Fitting a nanobody to the loops of a thioredoxin family protein

A binding site made mostly of loops poses a mixed chemical problem. Its nonpolar side chains can be shielded from water, but any charge or backbone group buried along with them needs a polar partner. The site studied here, on a thioredoxin family protein from Metallibacterium scheffleri, combined a tryptophan, a proline and several aliphatic residues with an arginine and accessible backbone. The binder was a nanobody, a single antibody domain of 114 residues. All structures and binding changes described here came from computation, and none was observed in an experiment.

Target sequence: MTLLDRRVGAVNMKVQLLVSKWCPTCPQAERIWTEAAHTVPMEFEILDVADRKGREVVSRLRIRTVPAVVVDDVLKMVGAQPLPDVLKLLGA

Starting nanobody sequence: QVQLVETGGGLVQPGGSLRLSCTASGFTFDFSMMTWYRQAPGKQRELVAVIGPADGKTNYTDSVRGRFTISRDNTKNMVYLQMNSLKPEDTAVYYCNVFLDDSWGQGTQVTVSS

The two are predicted to dock like this:
Amino acid sequence: MTLLDRRVGAVNMKVQLLVSKWCPTCPQAERIWTEAAHTVPMEFEILDVADRKGREVVSRLRIRTVPAVVVDDVLKMVGAQPLPDVLKLLGA
Amino acid sequence: QVQLVETGGGLVQPGGSLRLSCTASGFTFDFSMMTWYRQAPGKQRELVAVIGPADGKTNYTDSVRGRFTISRDNTKNMVYLQMNSLKPEDTAVYYCNVFLDDSWGQGTQVTVSS
């Protein structure tokens, strides 16, 4: 499989939503991004910053607020943004 | 480099009030979720309160909900903790921090005792 095969653009993007139980707006972000994941093809996961994988992302990117959205290892969005802004980020 | 300076601690009787202040620098304050922690003698440091950067939404550990209020002033890069109805179990060193950071100030001692 070549690098350009079936994994070009938004279809191959990895999206990680970082959350915490301390975060009052994180439930809203989870709802919005779950809806976005049904609309736009992505590898989507929700990571709690208390878990090992979440802590690794937080440390590597020096994330200091949640909810936070990391797309292909780059911090792209913070806060519980409305669905239209989420879809615009994703190129939909 | 994150720098945090806590002030406002002291000795107070049960039922009393104190207001803690935190001056923060070395990071983009307006973009950061801010926190207060406390550490009582012989115990692990525990998160007490958090406040979001943009919407000012807050959360608290159950033992202080309704008695403590976290607030922030983005024009001064300051975070506050108003503590009312203080109890002996609130006795601790209080620390502010930026969410998920490992750098700590010296903290400020709060002692609630008759």

Residues are numbered sequentially along each chain, without an antibody numbering scheme. In the starting model, the nanobody's Leu47 (framework) and Val50 and Asn59 (in the binding loop CDR2) gathered around the target's Trp22, while Lys57 lay against the target's Pro24 and Thr25. Met33 in CDR1 formed a backbone-to-backbone hydrogen bond with the target's Arg64 and touched its Thr65 and Val66. From CDR3, Val98 met Arg64, Phe99 met Arg64 and Val66, Leu100 reached the target's Val49 and Val58, and Asp101 formed a salt bridge with Arg64.

Each variant was made from the best design so far, called the incumbent, and compared with it. Mutations always refer to the nanobody.

The first variant, Gly52Ile with Ala54Gly in CDR2, was predicted to boost binding. Gly52 had made no lasting contact, whereas the isoleucine rested against the target's Pro24. Position 54 stayed clear of the target, and the nanobody's Lys57 lost touch with Thr25. A branched hydrocarbon suits the nonpolar ring of proline, so the new contact was a plausible source of the gain, although the mutations were not tested separately. Both were carried forward in the new incumbent.

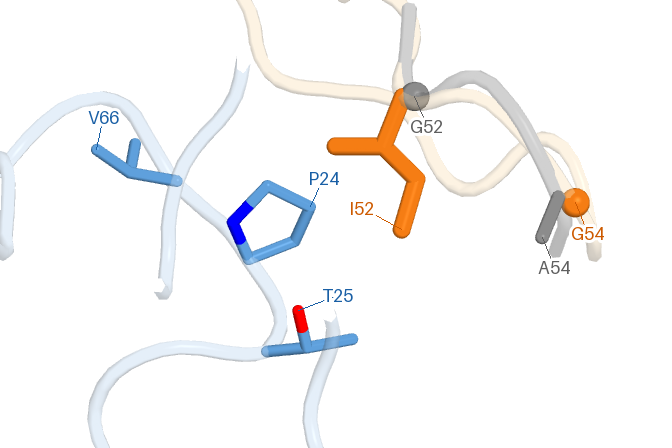
Gly52Ile and Ala54Gly near the target's Pro24, Thr25 and Val66, with old side chains in gray, new ones in orange and target residues in blue. Only one of the repeated predictions is pictured each time, with dashes for its possible hydrogen bonds; the text counts only contacts that most of the models share.

Pairing Ser32Val in CDR1 with Asn59Phe in CDR2 gave a much poorer predicted binder. Valine pressed on the target's Arg64, which serine had only grazed. Phenylalanine still lay against the target's Trp22, but its ring could not replace the hydrogen bond from the asparagine amide to that residue's backbone. The nanobody's Val50 and Thr61 also lost contact with Trp22. New contacts elsewhere apparently did not make up for disturbing this patch.

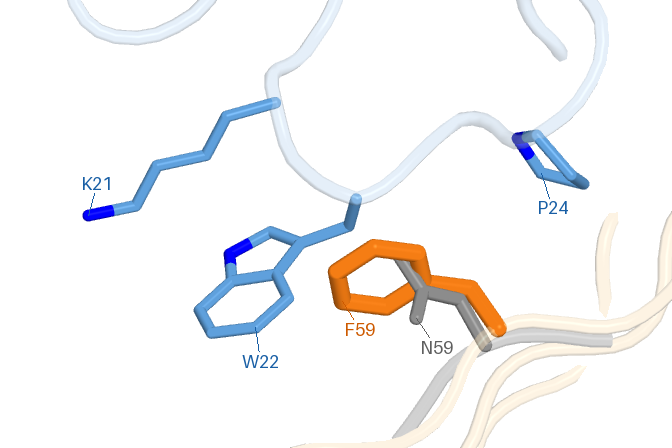
Asn59Phe beside the target's Lys21, Trp22 and Pro24.

Asn59His together with Asp101Asn was predicted to diminish binding sharply. No reliable arrangement of the complex emerged, so the new contacts were unknown. Histidine differs in shape from the amide that had bonded to the backbone of the target's Trp22, and asparagine lacks the charge that had paired with its Arg64. Disrupting both polar links at once may have been responsible.

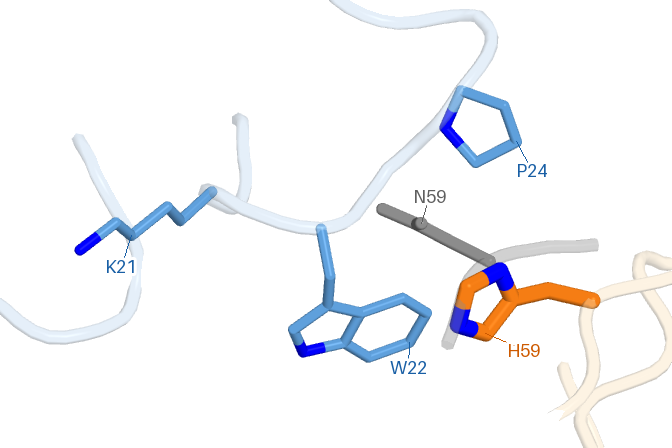
Asn59His with the target's Lys21, Trp22 and Pro24.

Predicted binding also fell steeply with Ser32Arg and Phe99Gly, and the model could not place this variant with confidence. In the incumbent, Phe99 had covered the target's Ser20, Val49 and Val66, and glycine has no side chain to do that. Arginine, meanwhile, would bring a long, positive side chain close to the target's own Arg64. Either change could have been costly.

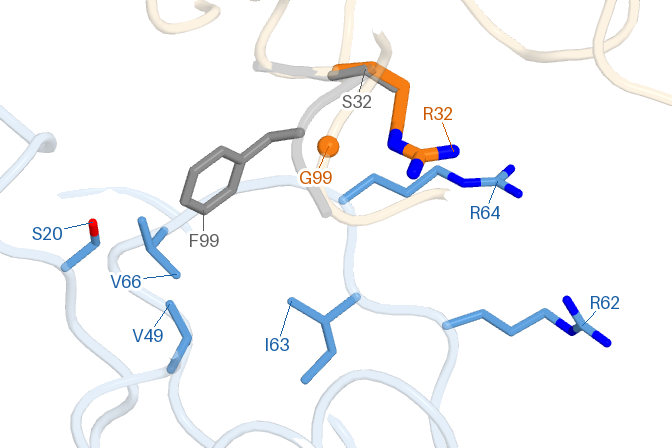
Phe99Gly and Ser32Arg laid onto the earlier design's pose, with the target's Ser20, Val49, Arg62, Ile63, Arg64 and Val66.

The variant carrying Phe27Tyr in CDR1 and Leu100Trp in CDR3 was a poorer predicted binder. Phe27 had leaned on the target's Arg64, but tyrosine held no steady contact. Tryptophan kept leucine's contact with the target's Val49, gave up Val58 and reached Ala50 and Arg55 instead. The larger ring seemed to shift the packing without improving it, though the lost contact at 27 may also have mattered.

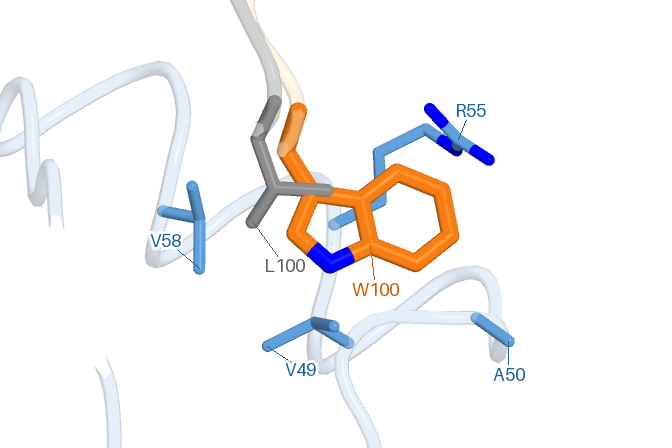
Leu100Trp among the target's Val49, Ala50, Arg55 and Val58.

Combining Phe27Tyr with Phe99Trp was likewise predicted to diminish binding. Tyrosine again left the target's Arg64. Tryptophan retained the contacts with Ser20, Val49 and Val66 and added Arg64 and Thr65, while the nanobody's Thr61 came away from Trp22. Touching more of the target was evidently no guarantee of improvement. Because this variant shared Phe27Tyr with the previous one, neither tryptophan could be judged alone.

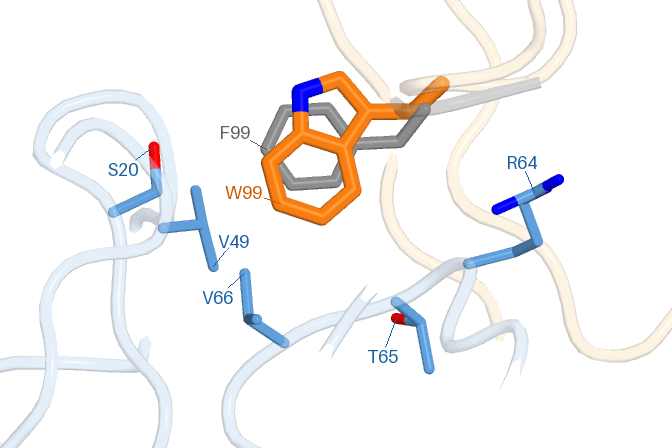
Phe99Trp against the target's Ser20, Val49, Arg64, Thr65 and Val66.

The single mutation Leu100Gly produced a better predicted binder. Leucine's contacts with the target's Val49 and Val58 disappeared, but the backbone at position 100 now hydrogen-bonded to Arg64. The neighbouring Phe99 also gained contacts with the target's Val58, Ile63 and Thr65. Glycine takes little room and allows backbone angles that other residues resist, so it probably let the aromatic ring settle more fully into this nonpolar patch. Removing one side chain had, on this reading, improved the fit of another. The variant became the incumbent.

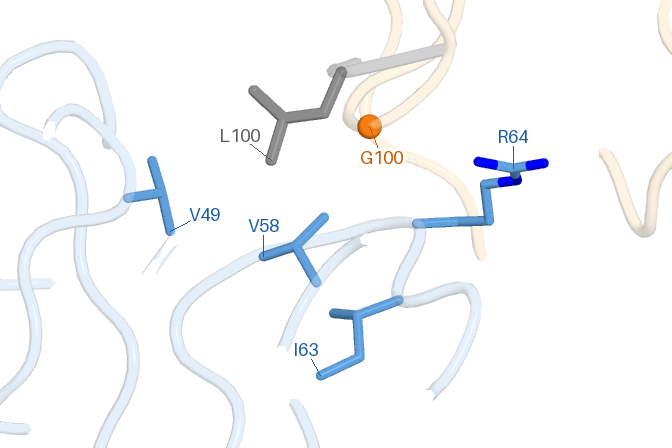
Leu100Gly near the target's Val49, Val58, Ile63 and Arg64.

Pro53Ala in CDR2 with Phe99Leu was predicted to diminish binding. Alanine only brushed the target's Thr65, where proline had rested firmly. Leucine kept much of the ring's packing and made a backbone hydrogen bond to Arg64, but it did not reach Val58 or Ile63. The salt bridge from the nanobody's Asp101 was lost as well. Both replacements were still nonpolar, which suggested that size and shape mattered in addition to hydrophobicity.

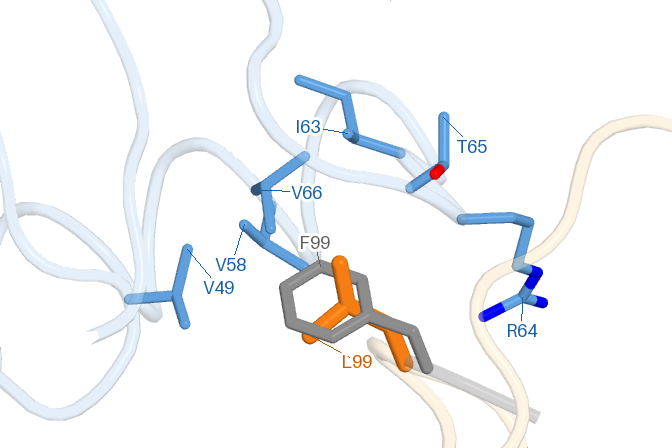
Phe99Leu with the target's Val49, Val58, Ile63, Arg64, Thr65 and Val66.

A far poorer predicted binder resulted from Val50Ile and Gly100Trp. Isoleucine touched the target's Trp22 just as valine had. Tryptophan lay against Val58, but the backbone hydrogen bond from position 100 to Arg64 vanished, and Phe99 withdrew from Val58, Ile63 and Thr65. These were the very contacts that glycine had brought, making competition between neighbouring side chains the likelier explanation.

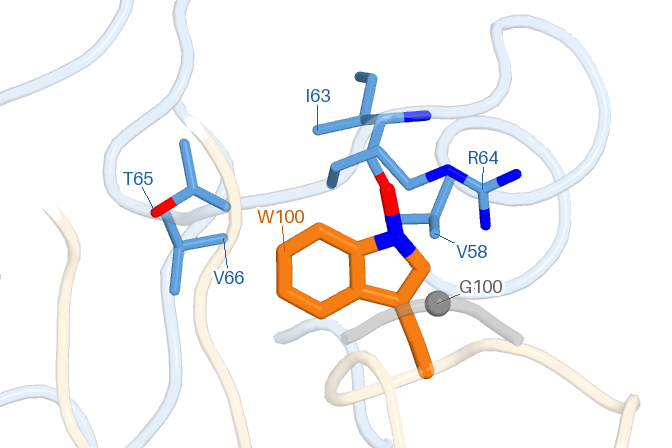
Gly100Trp beside the target's Val58, Ile63, Arg64, Thr65 and Val66.

Phe31Trp in CDR1 with Phe99Tyr was predicted to diminish binding greatly. Position 31 was marginal either way: phenylalanine skimmed the target's Arg64 and Thr65, and tryptophan only Thr65. Tyrosine at 99 kept Val49, Arg64 and Val66 but lost Val58, Ile63 and Thr65. Its hydroxyl needs both room and a hydrogen-bonding partner, and a patch lined with valine and isoleucine may have offered neither.

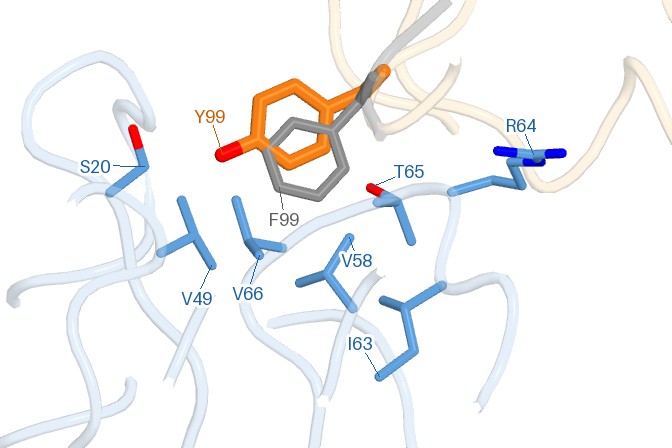
Phe99Tyr with the target's Ser20, Val49, Val58, Ile63, Arg64, Thr65 and Val66.

On its own, Met33Trp made a much poorer predicted binder, for which no dependable pose was found. Methionine had fitted against the target's Thr65 and Val66 while its backbone bonded to that of Arg64. Such pairing holds two chains close together, leaving limited room for a side chain. A slender, flexible methionine could adapt to that space, whereas a rigid indole probably could not.

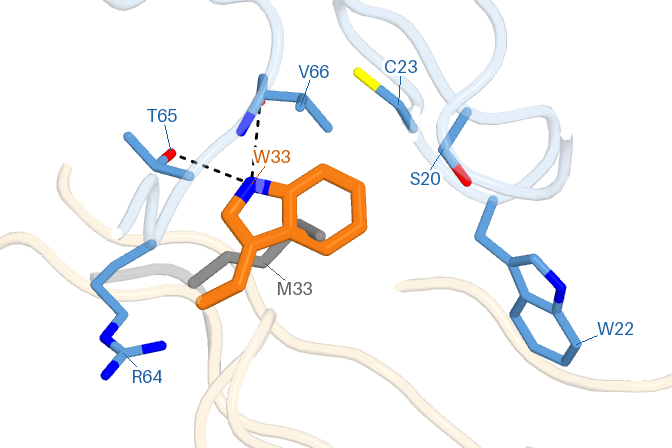
Met33Trp near the target's Ser20, Trp22, Cys23, Arg64, Thr65 and Val66.

When Lys57Asn in CDR2 accompanied Phe99Tyr, predicted binding dropped far below the incumbent's. The shorter asparagine touched the target's Thr25 in place of Pro24. Tyrosine once more failed to contact Val58, Ile63 and Thr65. Seeing the same loss beside a different mutation strengthened the case against the hydroxyl, without clearing Lys57Asn.

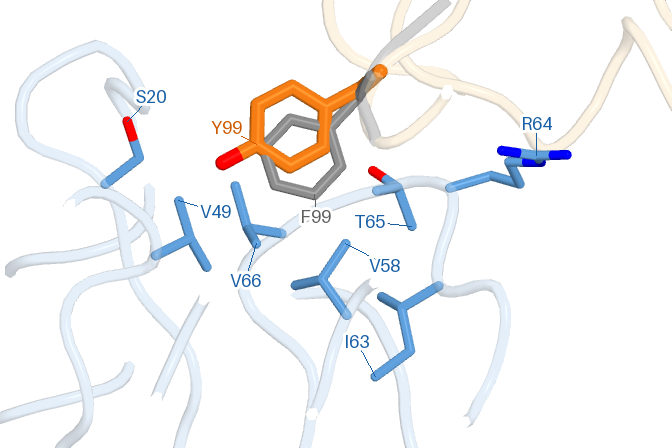
Phe99Tyr and the target's Ser20, Val49, Val58, Ile63, Arg64, Thr65 and Val66.

Phe31Leu with Asp101Glu was predicted to boost binding. Leucine, like phenylalanine, only skimmed the target's Arg64 and Thr65, and glutamate preserved the salt bridge to Arg64. The visible gain lay elsewhere, in a new hydrogen bond from the backbone of Phe99 to Arg64. Glutamate's extra methylene may have let CDR3 adjust while keeping the charges paired, but the credit could not be assigned to either mutation. Both passed into the new incumbent.

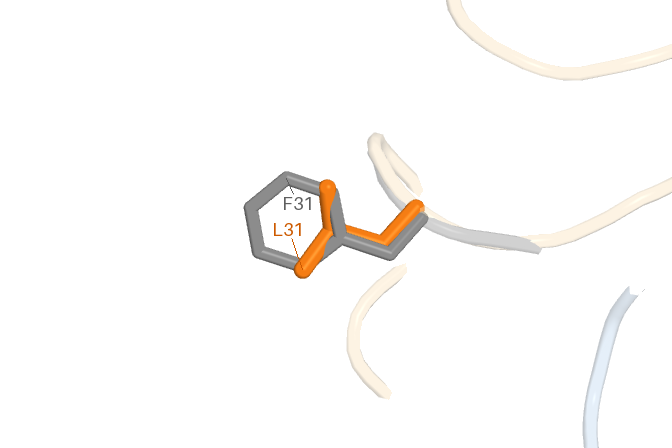
Phe31Leu in close-up, with no target residue near enough to be drawn.

Introducing Ser32Asp and Phe99Glu gave a far poorer predicted binder, with no trustworthy placement on the target. Although acids might seem natural partners for the target's Arg64, the nanobody's Glu101 already paired with it. Glutamate at 99 would also put a charge where the ring had covered Val49, Val58, Ile63 and Val66. Stripping water from a carboxylate in such surroundings is expensive, which may explain the result.

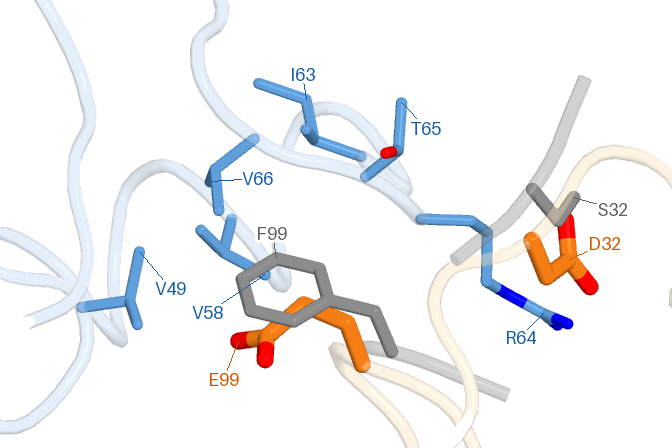
Phe99Glu and Ser32Asp with the target's Val49, Val58, Ile63, Arg64, Thr65 and Val66.

The CDR2 pair Thr58Ile and Asn59Ser was predicted to diminish binding. Position 58 of the nanobody hardly touched the target's Pro24 before or after. Serine made only glancing contact with Trp22 and lacked asparagine's hydrogen bond to its backbone. Although serine can donate such a bond, it was probably too short to reach.

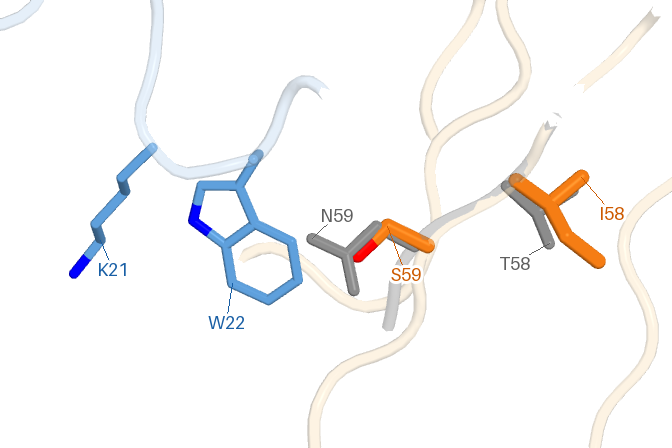
Asn59Ser and Thr58Ile near the target's Lys21 and Trp22.

With Gly100Tyr and Glu101Lys, the nanobody became a much poorer predicted binder. Tyrosine spread over the target's Val58, Ser59, Arg62 and Arg64, but glycine's backbone hydrogen bond was gone. Lysine, sharing the charge of Arg64, made no steady contact in place of the salt bridge. Phe99 lost both Ile63 and its own backbone bond. The added packing seemed a poor exchange for the polar network around the arginine.

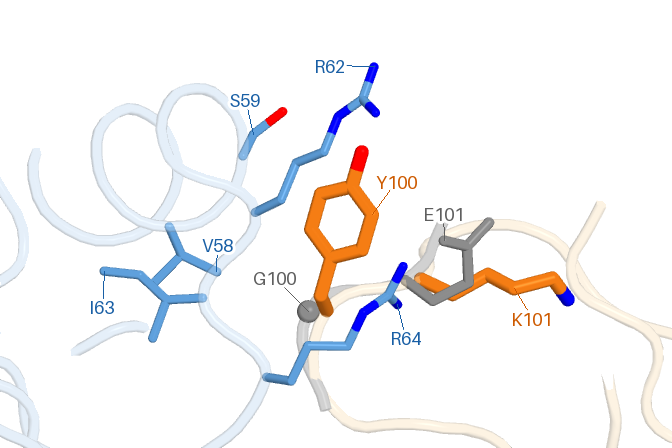
Gly100Tyr and Glu101Lys beside the target's Val58, Ser59, Arg62, Ile63 and Arg64.

Ser32Tyr alone was predicted to diminish binding severely. Serine had sat lightly beside the target's Arg64 and Thr65. Tyrosine packed against Arg64, and the backbone hydrogen bond from Phe99 to that residue disappeared. Aromatic rings often pair well with arginine, but this one may have crowded a residue already engaged by CDR3. The earlier variants with valine, arginine and aspartate at 32 were consistent with a need for a small side chain.

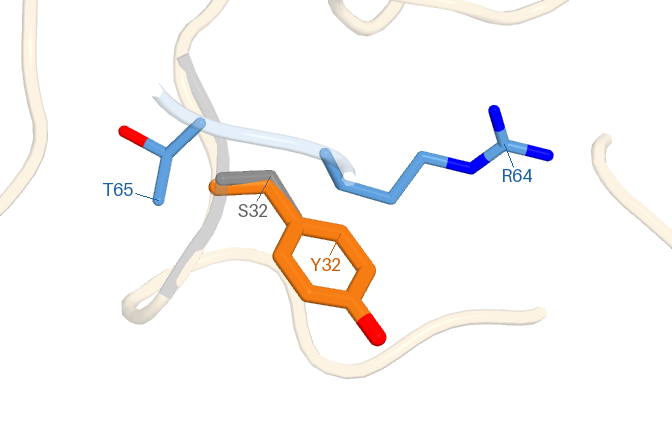
Ser32Tyr next to the target's Arg64 and Thr65.

Met33Leu combined with Pro53Ala brought a large fall in predicted binding. Leucine kept the backbone pairing with the target's Arg64 and the contact with Thr65, but missed Cys23 and Val66, both of which methionine had reached. Alanine lost proline's contact with Thr65. Taken with the tryptophan result, this suggested that position 33 needed length without bulk, although Pro53Ala may have shared the cost.

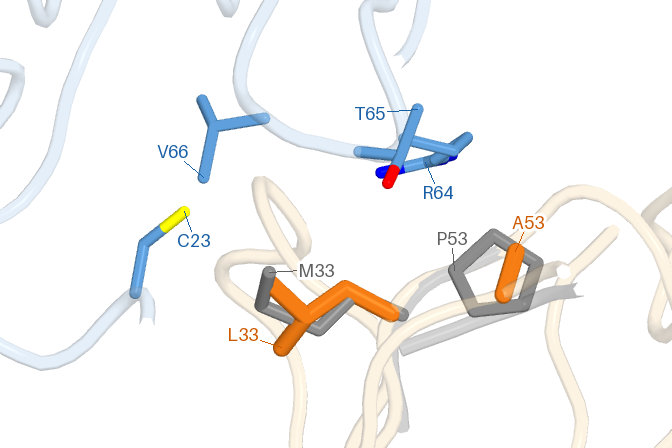
Met33Leu and Pro53Ala with the target's Cys23, Arg64, Thr65 and Val66.

Leu31Phe and Gly100Val together were predicted to diminish binding markedly. The restored phenylalanine remained at the fringe of the interface. Valine touched the target's Val58 and kept the backbone hydrogen bond to Arg64, yet Phe99 lost Val58 and Ile63, and Met33 lost Val66. The hydrogen bond by itself was therefore not enough, and the room that glycine left for Phe99 probably mattered too.

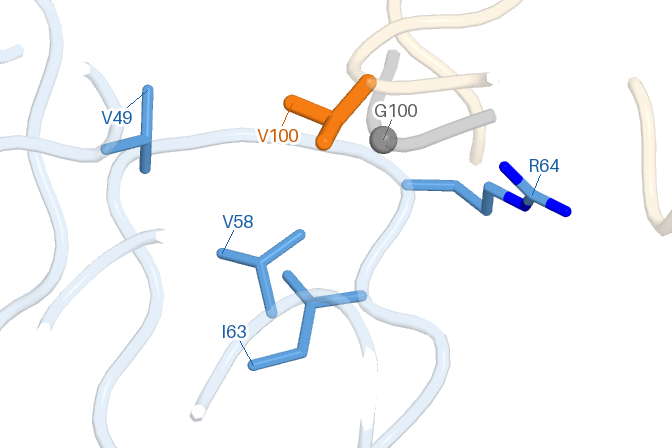
Gly100Val near the target's Val49, Val58, Ile63 and Arg64.

The best design overall was the incumbent carrying Phe31Leu, Gly52Ile, Ala54Gly, Leu100Gly and Asp101Glu. It was a far better predicted binder than the starting nanobody, and its interface was modelled with confidence.

Final nanobody sequence: QVQLVETGGGLVQPGGSLRLSCTASGFTFDLSMMTWYRQAPGKQRELVAVIIPGDGKTNYTDSVRGRFTISRDNTKNMVYLQMNSLKPEDTAVYYCNVFGEDSWGQGTQVTVSS

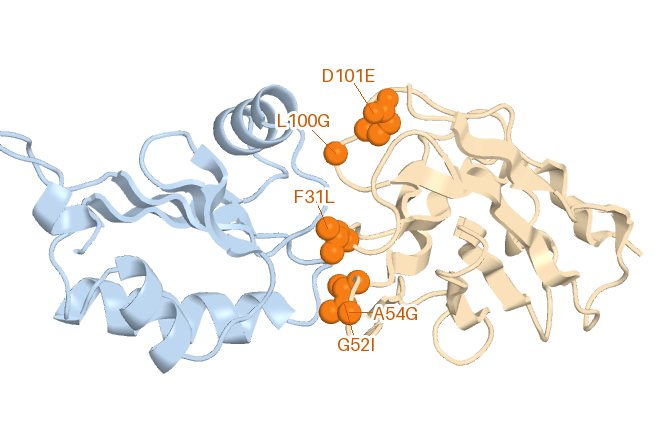
The whole final complex, with the target in pale blue, the nanobody in pale orange and side chains that differ from the start as orange spheres.

For this target, the predictions favored a nanobody organized around the target's Arg64, with backbone hydrogen bonds from positions 33, 99 and 100, packing from Val98 and an acidic side chain at 101. They favored phenylalanine at 99 to cover the target's Val49, Val58, Ile63 and Val66, glycine at 100 to leave it room, and a long, slender methionine at 33 to reach Cys23, Thr65 and Val66. Around the target's Trp22, the best design kept asparagine at 59 for its bond to the backbone, with packing from Leu47, Val50 and Thr61. Ile52 and Lys57 covered the target's Pro24, and Pro53 met its Thr65.

The predictions disfavored bulk at nanobody positions 32, 33 and 100, a polar or smaller side chain at 99, and the loss of the amide at 59 or the negative charge at 101. Most of these preferences were inferred from paired mutations, and only Leu100Gly, Met33Trp and Ser32Tyr were tested alone. Across the series, the models favored side chains that filled the nonpolar patches without displacing their neighbours or the polar bonds to the target's Arg64 and Trp22.